The target is the insertion element IS150 protein InsJ-like helix-turn-helix domain-containing protein from Bacillaceae.

Target sequence: MVKFTLEQKINGVKQYLSGVEGHRIIAERIGVHSSVFLNWIKQYELHGNEAFLKRYTNYSVQYKLDVLNYMNDNGTSINETAAIFNIPSPSRVREWLKAFDSGGIDALLFHHVSLLY

Starting antibody Fv, with heavy (HC) and light (LC) chains each numbered sequentially: VH: EVQLQESGPSLVKPSQTLSLTCSVTGDSLTGNTWSWIRKFPGNKLEYMGYIFNPGVAIYHPSLKSRISITRDTSKNQYYLQLNSVTTEDTATYYCASSSGDVWGAGTTVTVSS VL: DIVLTQSPATLSVTPGDSVSLSCRASQSVRSVLHWYQQKSHESPRLLIKYATYRESGIPSRFSGSGSGTDFTLSINSVETEDFGMYFCQQVYTSTHTFGGGTKLEIK

Structure prediction before any mutation:
């Protein structure tokens, strides 16, 4: 997977918002899949300059559950939910959902503990 | 250590807007949900709502028409705004982590003409 | 909306007694329920999280049990510092509902 900087992502989205070129042309020039670039546009539209900030965040168990409840209440997909909450990797939301569905709150609580053993 | 401190007026007139600030020290707002909770005379607790760091807020249904919870990440603060208050909004207001492990000391707000 | 019903409303005991406080949910909250103590002029203090997990720094005489709709906070050998209000809170749904409280008072 090619890693893109904050500046590269914002610059690409701003090129799209200028209205001169379509998203496919810009994505091809940057070297990113058009679906990924569309997610960048959505994330920037929601969060502005705070989009794409690298955040090394330990999410609390309650934060994870509150995000999953938002997703259920509003019918958002995993990718949409990650974009709304500015979570850099949608796979984290998928992991929380799998853990809670299979093992309830204990699975969310002990996720970090099992990684330490 | 994480600390929360409420600030704002202690007296608000009916029909006005109650505005409170929660200052968070010792932790970033990121990675937690942050709540406003109030205690009425008679020792009844009510959650009012909570906010995620990106600015998404969830509100108690009975307050949804007149409540706003916002944040300022650069100041590490989040805010309560309650519009059109009545004497029934007289309470002690707390900010707290939604996990419930950290609470502010609380601020008593009286709504009176 | 989930309603949490705490009983009894008031519990009068002598120090050294062991007691149980009840919290009943109108529908299952699985195990996603917290217990708090609140003394006069203080903020609530988290005692038990997620039904059974004692918060760091809470004396071992406090314990929680239950799942689904019926939850119990137990205090083994009540001490004079334990008198005050006790609240349950469900955080299973997005509404984070509190119960009405139980007052623990000296007999």
């Amino acid at each position: 997977m090619v890693k893109f900087t904050l500046e590269q992502k914002i610059n690409g989205v701003k090129q799209y918002l200028s209205g001169v070129e379509g998203h496919r042309i810009i994505a091809e020039r940057i070297g990113v899949h058009s679906s990924v670039f569309l997610n960048w546009i959505k994330q920037y539209e929601l969060h502005g300059n705070e989009a794409f900030l690298k955040r090394y965040t330990n999410y609390s168990v309650q934060y994870k559950l509150d995000v999953l409840n938002y997703m259920n209440d509003n019918g958002t997909s995993i990718n949409e939910t990650a974009a709304i909450f500015n979570i850099p990797s949608p796979s984290r939301v998928r992991e929380w959902l799998k853990a809670f569905d299979s093992g309830g709150i204990d699975a969310l609580l002990f996720h970090h503990v099992s990684l330490l053993y | 250590e994480v600390q929360l401190q409420e600030s704002g007026p202690s007296l608000v007139k009916p029909s006005q807007t109650l505005s409170l600030t929660c200052s968070v020290t010792g932790d970033s707002l990121t990675g937690n949900t942050w709540s406003w909770i109030r205690k009425f005379p008679g020792n009844k607790l009510e959650y009012m709502g909570y906010i995620f760091n990106p600015g998404v807020a969830i509100y108690h249904p009975s307050l949804k028409s007149r409540i706003s919870i916002t944040r300022d990440t650069s100041k590490n603060q989040y805010y309560l705004q309650l519009n059109s208050v009545t004497t029934e909004d007289t309470a002690t207001y707390y900010c707290a982590s939604s996990s419930g492990d950290v609470w502010g000391a609380g601020t008593t707000v009286t709504v009176s003409s | 909306d989930i309603v949490l019903t705490q009983s009894p409303a008031t519990l009068s005991v002598t120090p050294g007694d062991s007691v149980s406080l009840s919290c009943r949910a109108s529908q299952s909250v699985r195990s996603v329920l917290h217990w708090y103590q609140q003394k006069s002029h203080e903020s609530p203090r988290l005692l038990i999280k997620y039904a059974t997990y004692r918060e760091s720094g809470i004396p071992s005489r406090f314990s929680g049990s239950g799942s689904g709709t019926d939850f119990t906070l137990s205090i083994n050998s009540v001490e004079t510092e334990d008198f005050g209000m006790y609240f349950c809170q469900q955080v299973y749904t997005s509404t984070h509902t509190f119960g009405g409280g139980t007052k623990l008072e000296i007999k």

All structures and binding outcomes here are computational predictions, and none has been measured.

## Trial 1: HC 31 and 54, LC 53

Glutamate in place of HC Gly31, leucine in place of HC Pro54 and arginine in place of LC Tyr53 give a large predicted loss. The originals hydrogen-bond with target Ser60, pack against target Phe85 and hydrogen-bond with target Asp106, respectively. The variant cannot be placed reliably, so its contacts are unknown.

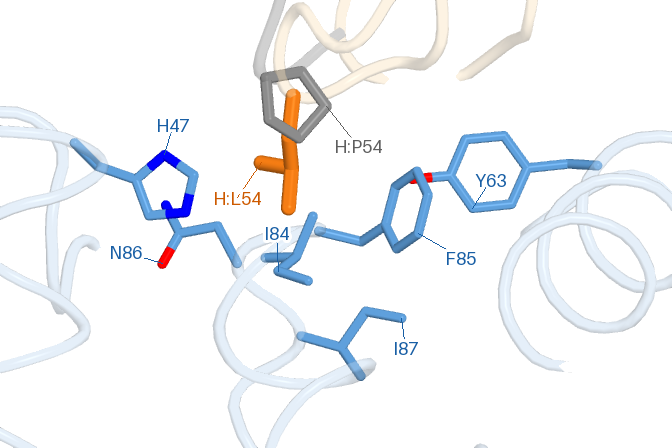
Leucine in place of HC Pro54, overlaid on the earlier pose near target Phe85, with the old side chain gray, the new orange and target residues blue. Dashes in these pictures mark polar contacts in a single prediction; the text follows the consensus of the predictions, so the two can differ.

## Trial 2: HC 53 and 99, LC 93

With serine in place of HC Asn53, arginine in place of HC Ser99 and asparagine in place of LC Thr93, predicted binding is much weaker. All three originals only graze the target. The arginine now packs against target Ser60, while LC Tyr53 loses target Phe110, but these small shifts hardly explain the drop.

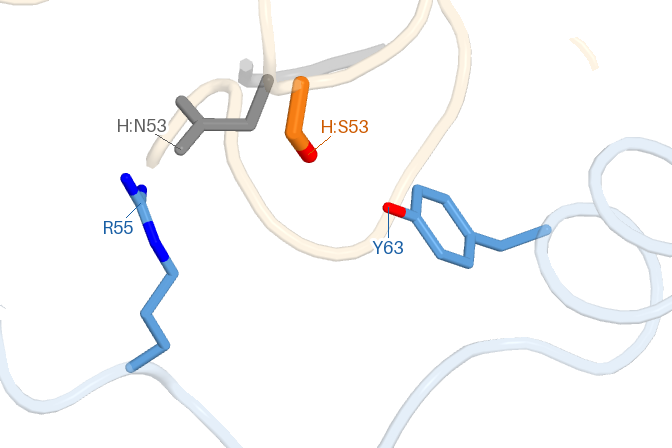
Serine in place of HC Asn53, with target Arg55 and Tyr63.

## Trial 3: HC 58, LC 93 and 96

Tyrosine in place of HC Ile58, serine in place of LC Thr93 and glutamine in place of LC His96 sharply weaken predicted binding. No dependable pose emerges. Only the histidine had a substantial contact, a hydrogen bond to target Asp66, which makes its replacement a plausible cause.

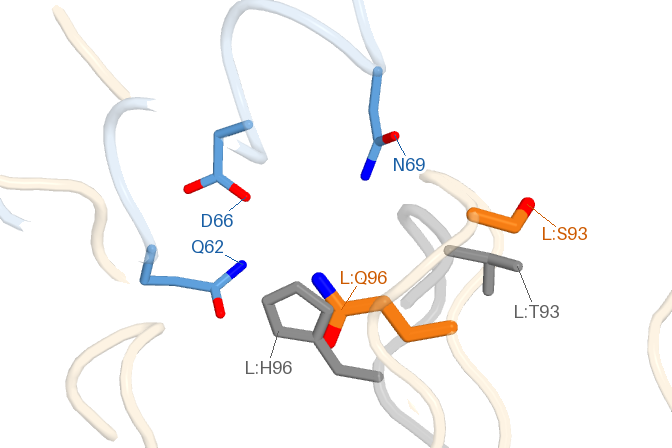
Glutamine in place of LC His96 and serine in place of LC Thr93, with target Gln62, Asp66 and Asn69.

## Trial 4: HC 50 and 98, LC 53

A variant with threonine in place of HC Tyr50, isoleucine in place of HC Ser98 and leucine in place of LC Tyr53 is predicted to bind more weakly. The isoleucine packs against target Gln62, but neither tyrosine replacement holds a contact. Packing against target Asp66, Leu109 and Phe110 disappears, along with hydrogen bonds to Asp106, Ser60 and Asp66. Shorter side chains may simply lack the reach.

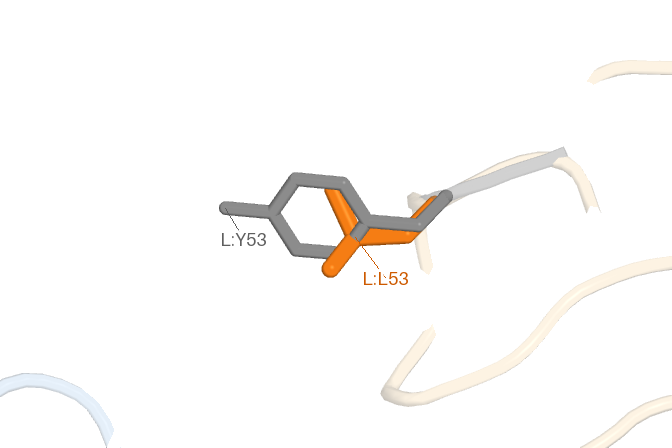
Leucine in place of LC Tyr53, with the old binder overlaid on the new pose and no target residue near enough to draw.

## Trial 5: HC 31, 54 and 56

Tyrosine in place of HC Gly31, valine in place of HC Pro54 and tryptophan in place of HC Val56 bring a predicted gain. Where glycine offered only backbone, tyrosine packs against target Tyr56, Tyr59 and Tyr63, and backbone bonding extends from Ser60 to Asn58. Valine keeps target Phe85 and adds His47. Tryptophan gives up target Tyr70 but packs against Ile84 and Phe85 and hydrogen-bonds to the Ile84 backbone.

Larger rings probably suit these aromatic-rich patches, though no single mutation can take the credit. This becomes the working design.

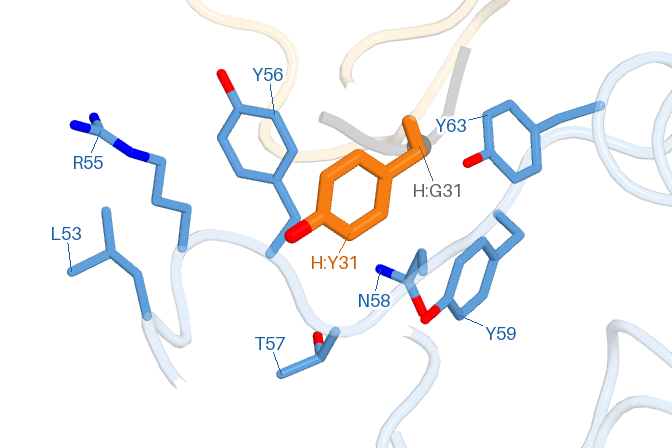
Tyrosine in place of HC Gly31, with target Tyr56, Asn58, Tyr59 and Tyr63.

## Trial 6: HC 52 and 53, LC 53

Predicted binding is far weaker with tryptophan in place of HC Phe52, phenylalanine in place of HC Asn53 and histidine in place of LC Tyr53. In the working design, HC Phe52 sits against target Tyr63, Asp66, Val67 and Phe85, and HC Asn53 hydrogen-bonds to Tyr63. Bulkier rings might crowd this site, but the variant's pose is too uncertain to tell.

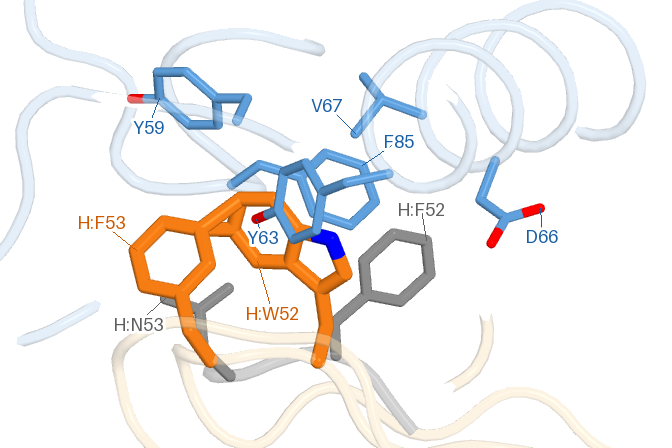
Tryptophan in place of HC Phe52 and phenylalanine in place of HC Asn53, overlaid on the earlier pose near target Tyr63 and Phe85.

## Trial 7: LC 30 and 50

Glutamine in place of LC Arg30 and isoleucine in place of LC Tyr50 produce a predicted loss. Glutamine only brushes target Phe100, where arginine packed. Isoleucine keeps target Ile105 and Leu109 but loses Val61 and, having no hydroxyl, the hydrogen bond to Gln62.

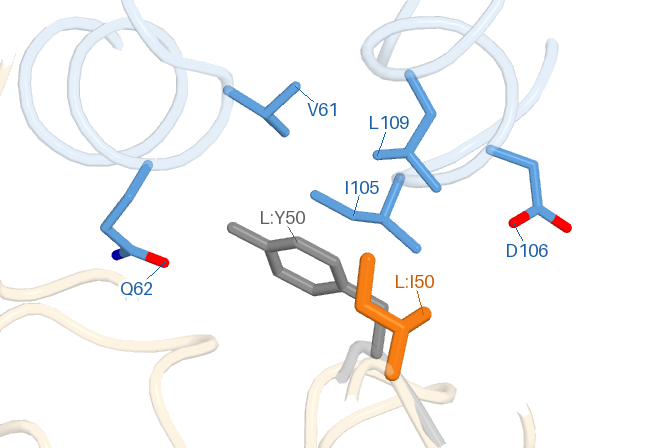
Isoleucine in place of LC Tyr50, with target Val61, Gln62, Ile105 and Leu109.

## Trial 8: HC 27 and 29, LC 53

Asparagine in place of HC Asp27, phenylalanine in place of HC Leu29 and glycine in place of LC Tyr53 make predicted binding much weaker. The model finds no convincing placement. The HC originals only skim the target, whereas glycine removes the side chain that met target Asp106, Leu109 and Phe110, a likely cost.

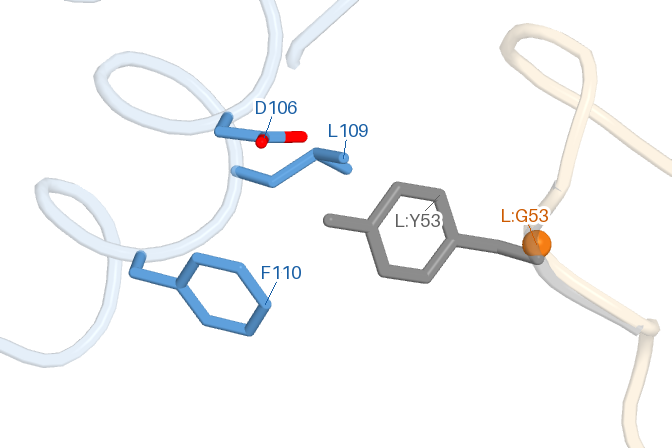
Glycine in place of LC Tyr53, overlaid on the earlier pose near target Asp106, Leu109 and Phe110.

## Trial 9: LC 31 and 50

A large predicted loss follows lysine in place of LC Ser31 and leucine in place of LC Tyr50. Serine grazed target Ile105, and lysine finds no lasting partner. Leucine, like isoleucine earlier, keeps target Ile105 and Leu109 while losing Val61 and Gln62, suggesting that hydrophobicity alone cannot replace this tyrosine.

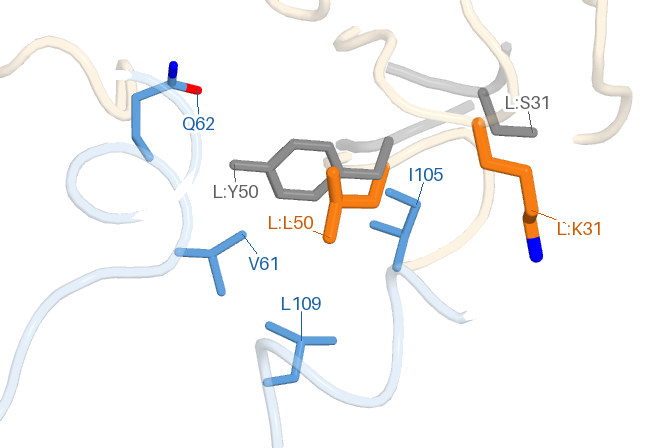
Leucine in place of LC Tyr50 and lysine in place of LC Ser31, with target Val61, Gln62, Ile105 and Leu109.

## Trial 10: HC 31 and 98, LC 30

With aspartate in place of HC Tyr31, valine in place of HC Ser98 and proline in place of LC Arg30, the antibody is predicted to bind far more weakly. Its position is unresolved. Aspartate probably substitutes poorly for a ring among the target's tyrosines, and proline lacks the reach of the arginine that lay against target Phe100.

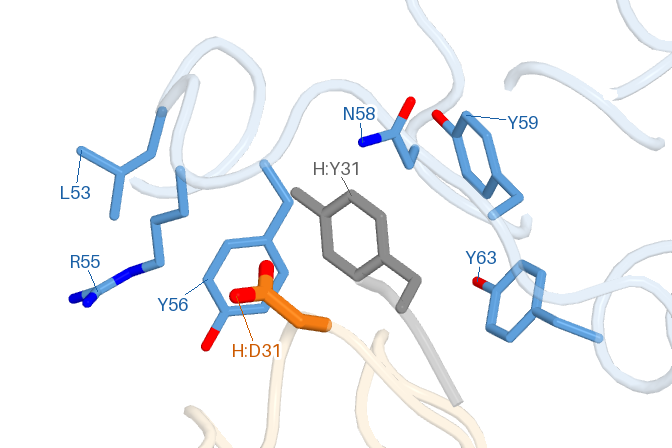
Aspartate in place of HC Tyr31, overlaid on the earlier pose near target Tyr56, Tyr59 and Tyr63.

## Trial 11: HC 31 and 52, LC 30

Arginine in place of HC Tyr31, leucine in place of HC Phe52 and lysine in place of LC Arg30 also cause a large predicted loss. There is no trustworthy pose to inspect. Two rings that packed against target Tyr63 are removed together, which may matter more than keeping the charge at LC 30.

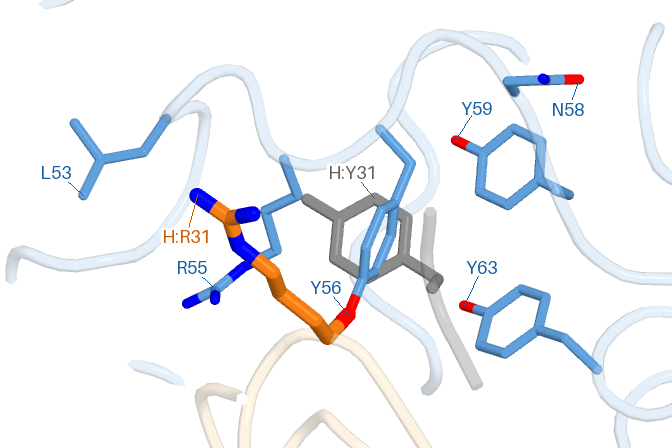
Arginine in place of HC Tyr31, with target Tyr56, Tyr59 and Tyr63.

## Trial 12: HC 31 and 52

Predicted binding falls steeply with glycine in place of HC Tyr31 and alanine in place of HC Phe52. Glycine retains only backbone bonding to target Ser60, and alanine reaches only target Phe85. Both lose target Tyr63, suggesting that side-chain volume matters here.

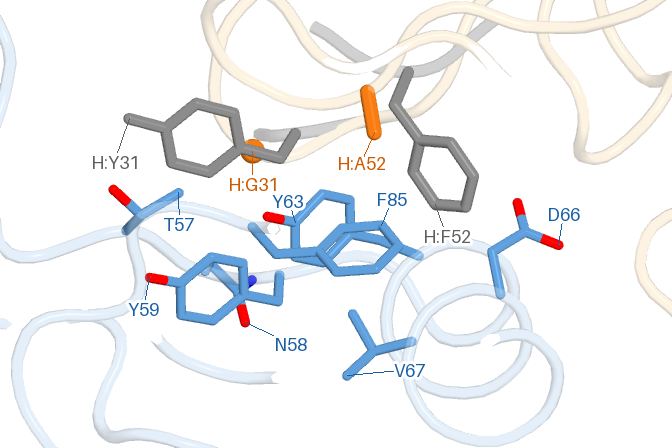
Glycine in place of HC Tyr31 and alanine in place of HC Phe52, with target Tyr59, Tyr63, Val67 and Phe85.

## Trial 13: HC 50, LC 30

Alanine in place of HC Tyr50 and histidine in place of LC Arg30 leave predicted binding much weaker. The originals packed against target Asp66 and Phe100, respectively, and neither replacement keeps a stable contact. HC Tyr31 also loses packing against target Tyr59 and its backbone pairing with Ser60, so the disturbance seems to spread.

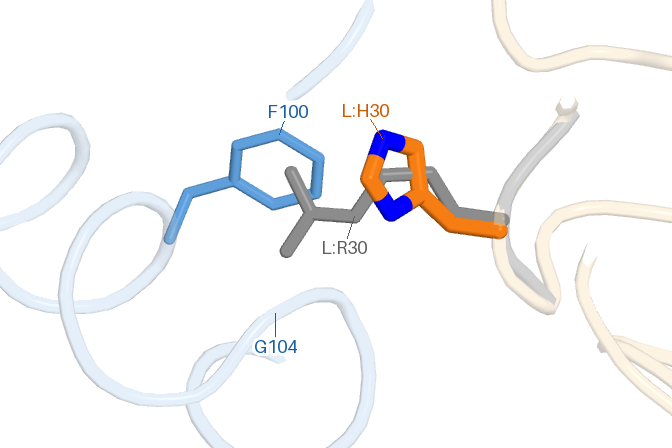
Histidine in place of LC Arg30, with target Phe100 and Gly104.

## Trial 14: HC 29, LC 31

With threonine in place of HC Leu29 and glycine in place of LC Ser31, the antibody is predicted to bind more tightly. Leucine only skimmed the target loop, whereas threonine makes a backbone hydrogen bond with target Asn58. Glycine, like serine, just grazes target Ile105, but neighboring LC Arg30 gains a hydrogen bond to the target Phe100 backbone. Smaller residues may let both antibody loops settle closer. Both mutations join the working design.

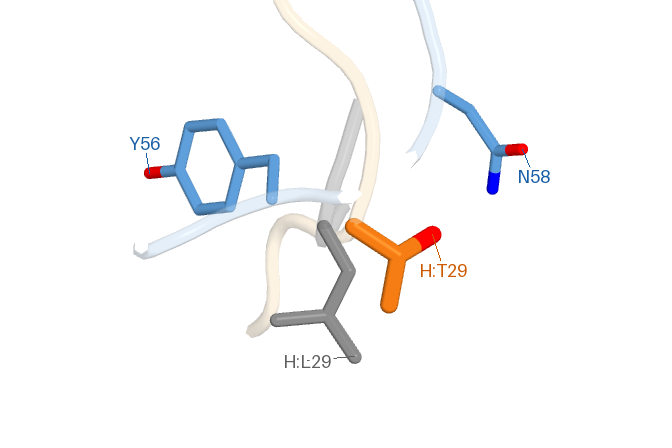
Threonine in place of HC Leu29, with target Tyr56 and Asn58.

## Trial 15: LC 91 and 93

Histidine in place of LC Val91 and leucine in place of LC Thr93 give a predicted loss. Histidine keeps valine's contacts with target Gln62 and adds a hydrogen bond, but LC Tyr50 loses its own bond to that residue. The two may compete for one partner. Leucine, like threonine, only brushes target Asn69.

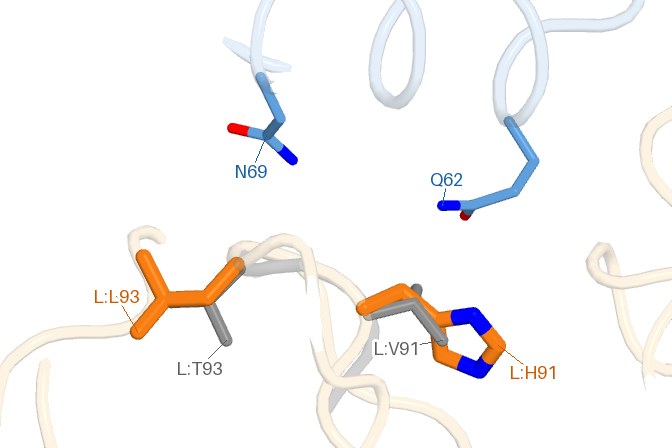
Histidine in place of LC Val91 and leucine in place of LC Thr93, with target Gln62 and Asn69.

## Trial 16: HC 31 and 54

Glycine in place of HC Tyr31 and proline in place of HC Val54, both starting residues, weaken predicted binding. Backbone bonds to target Asn58 and Ser60 survive, but the packing against the target's tyrosines goes, and proline misses target His47 and Phe85. HC Phe52 also shifts from target Tyr63, Asp66 and Val67 toward Ile84. The tyrosine, the valine or both therefore seem to contribute, even with HC Trp56 present.

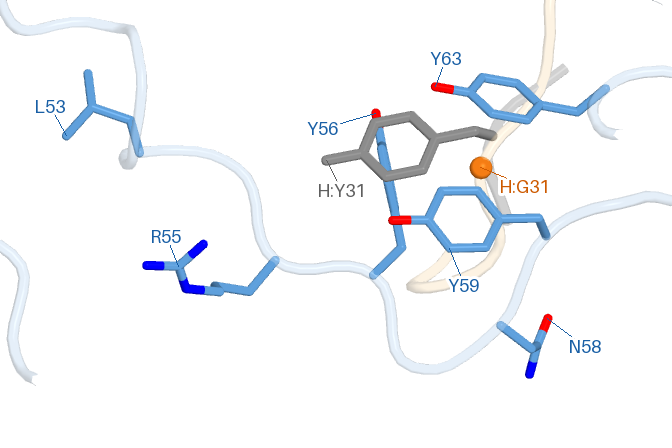
Glycine in place of HC Tyr31, with target Tyr56, Asn58, Tyr59 and Tyr63.

## Trial 17: HC 29 and 52

Glutamate in place of HC Thr29 and isoleucine in place of HC Phe52 bring a large predicted loss. Glutamate loses the bond to target Asn58, and HC Thr30 comes away from the same loop. Isoleucine, like alanine earlier, keeps only target Phe85. A new salt bridge from HC Arg71 to target Glu50 apparently does not compensate.

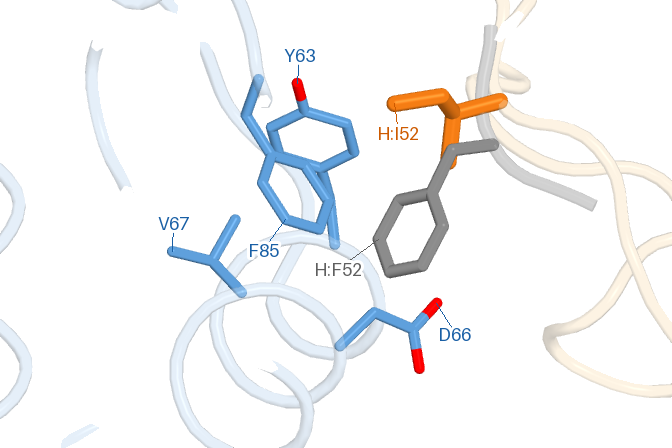
Isoleucine in place of HC Phe52, with target Tyr63, Asp66, Val67 and Phe85.

## What the predictions favor

The best design is the working design from trial 14, which is predicted to bind more tightly than the start. It carries HC Thr29, Tyr31, Val54 and Trp56, and LC Gly31.

Final sequence: VH: EVQLQESGPSLVKPSQTLSLTCSVTGDSTTYNTWSWIRKFPGNKLEYMGYIFNVGWAIYHPSLKSRISITRDTSKNQYYLQLNSVTTEDTATYYCASSSGDVWGAGTTVTVSS VL: DIVLTQSPATLSVTPGDSVSLSCRASQSVRGVLHWYQQKSHESPRLLIKYATYRESGIPSRFSGSGSGTDFTLSINSVETEDFGMYFCQQVYTSTHTFGGGTKLEIK

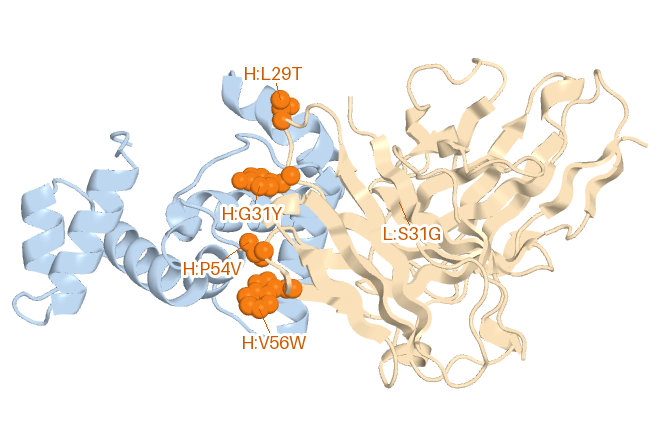
The final complex, with the target pale blue, the binder pale orange and side chains that differ from the start as orange spheres.

On the heavy chain, the predictions favor backbone hydrogen bonds from HC 29 and 31 to the target's Asn58–Ser60 loop, with tyrosine at HC 31 among the target's tyrosines. Phenylalanine at HC 52 spans target Tyr63 to Phe85, while valine at HC 54 and tryptophan at HC 56 add packing around Phe85. HC Thr33, HC Tyr50 and LC His96 surround target Asp66.

On the light chain, they favor tyrosines at LC 50 and 53, which pack against the target's Ile105, Leu109 and Phe110 patch while hydrogen-bonding to Gln62 and Asp106. Arginine suits LC 30 beside target Phe100, with a small neighbor at LC 31.

They disfavor shrinking these aromatics or making them aliphatic, adding bulk at HC 52 and 53, placing charges at HC 29, HC 31 or LC 31, and adding a rival partner for target Gln62. Because every trial combines mutations, these preferences for individual positions remain inferences.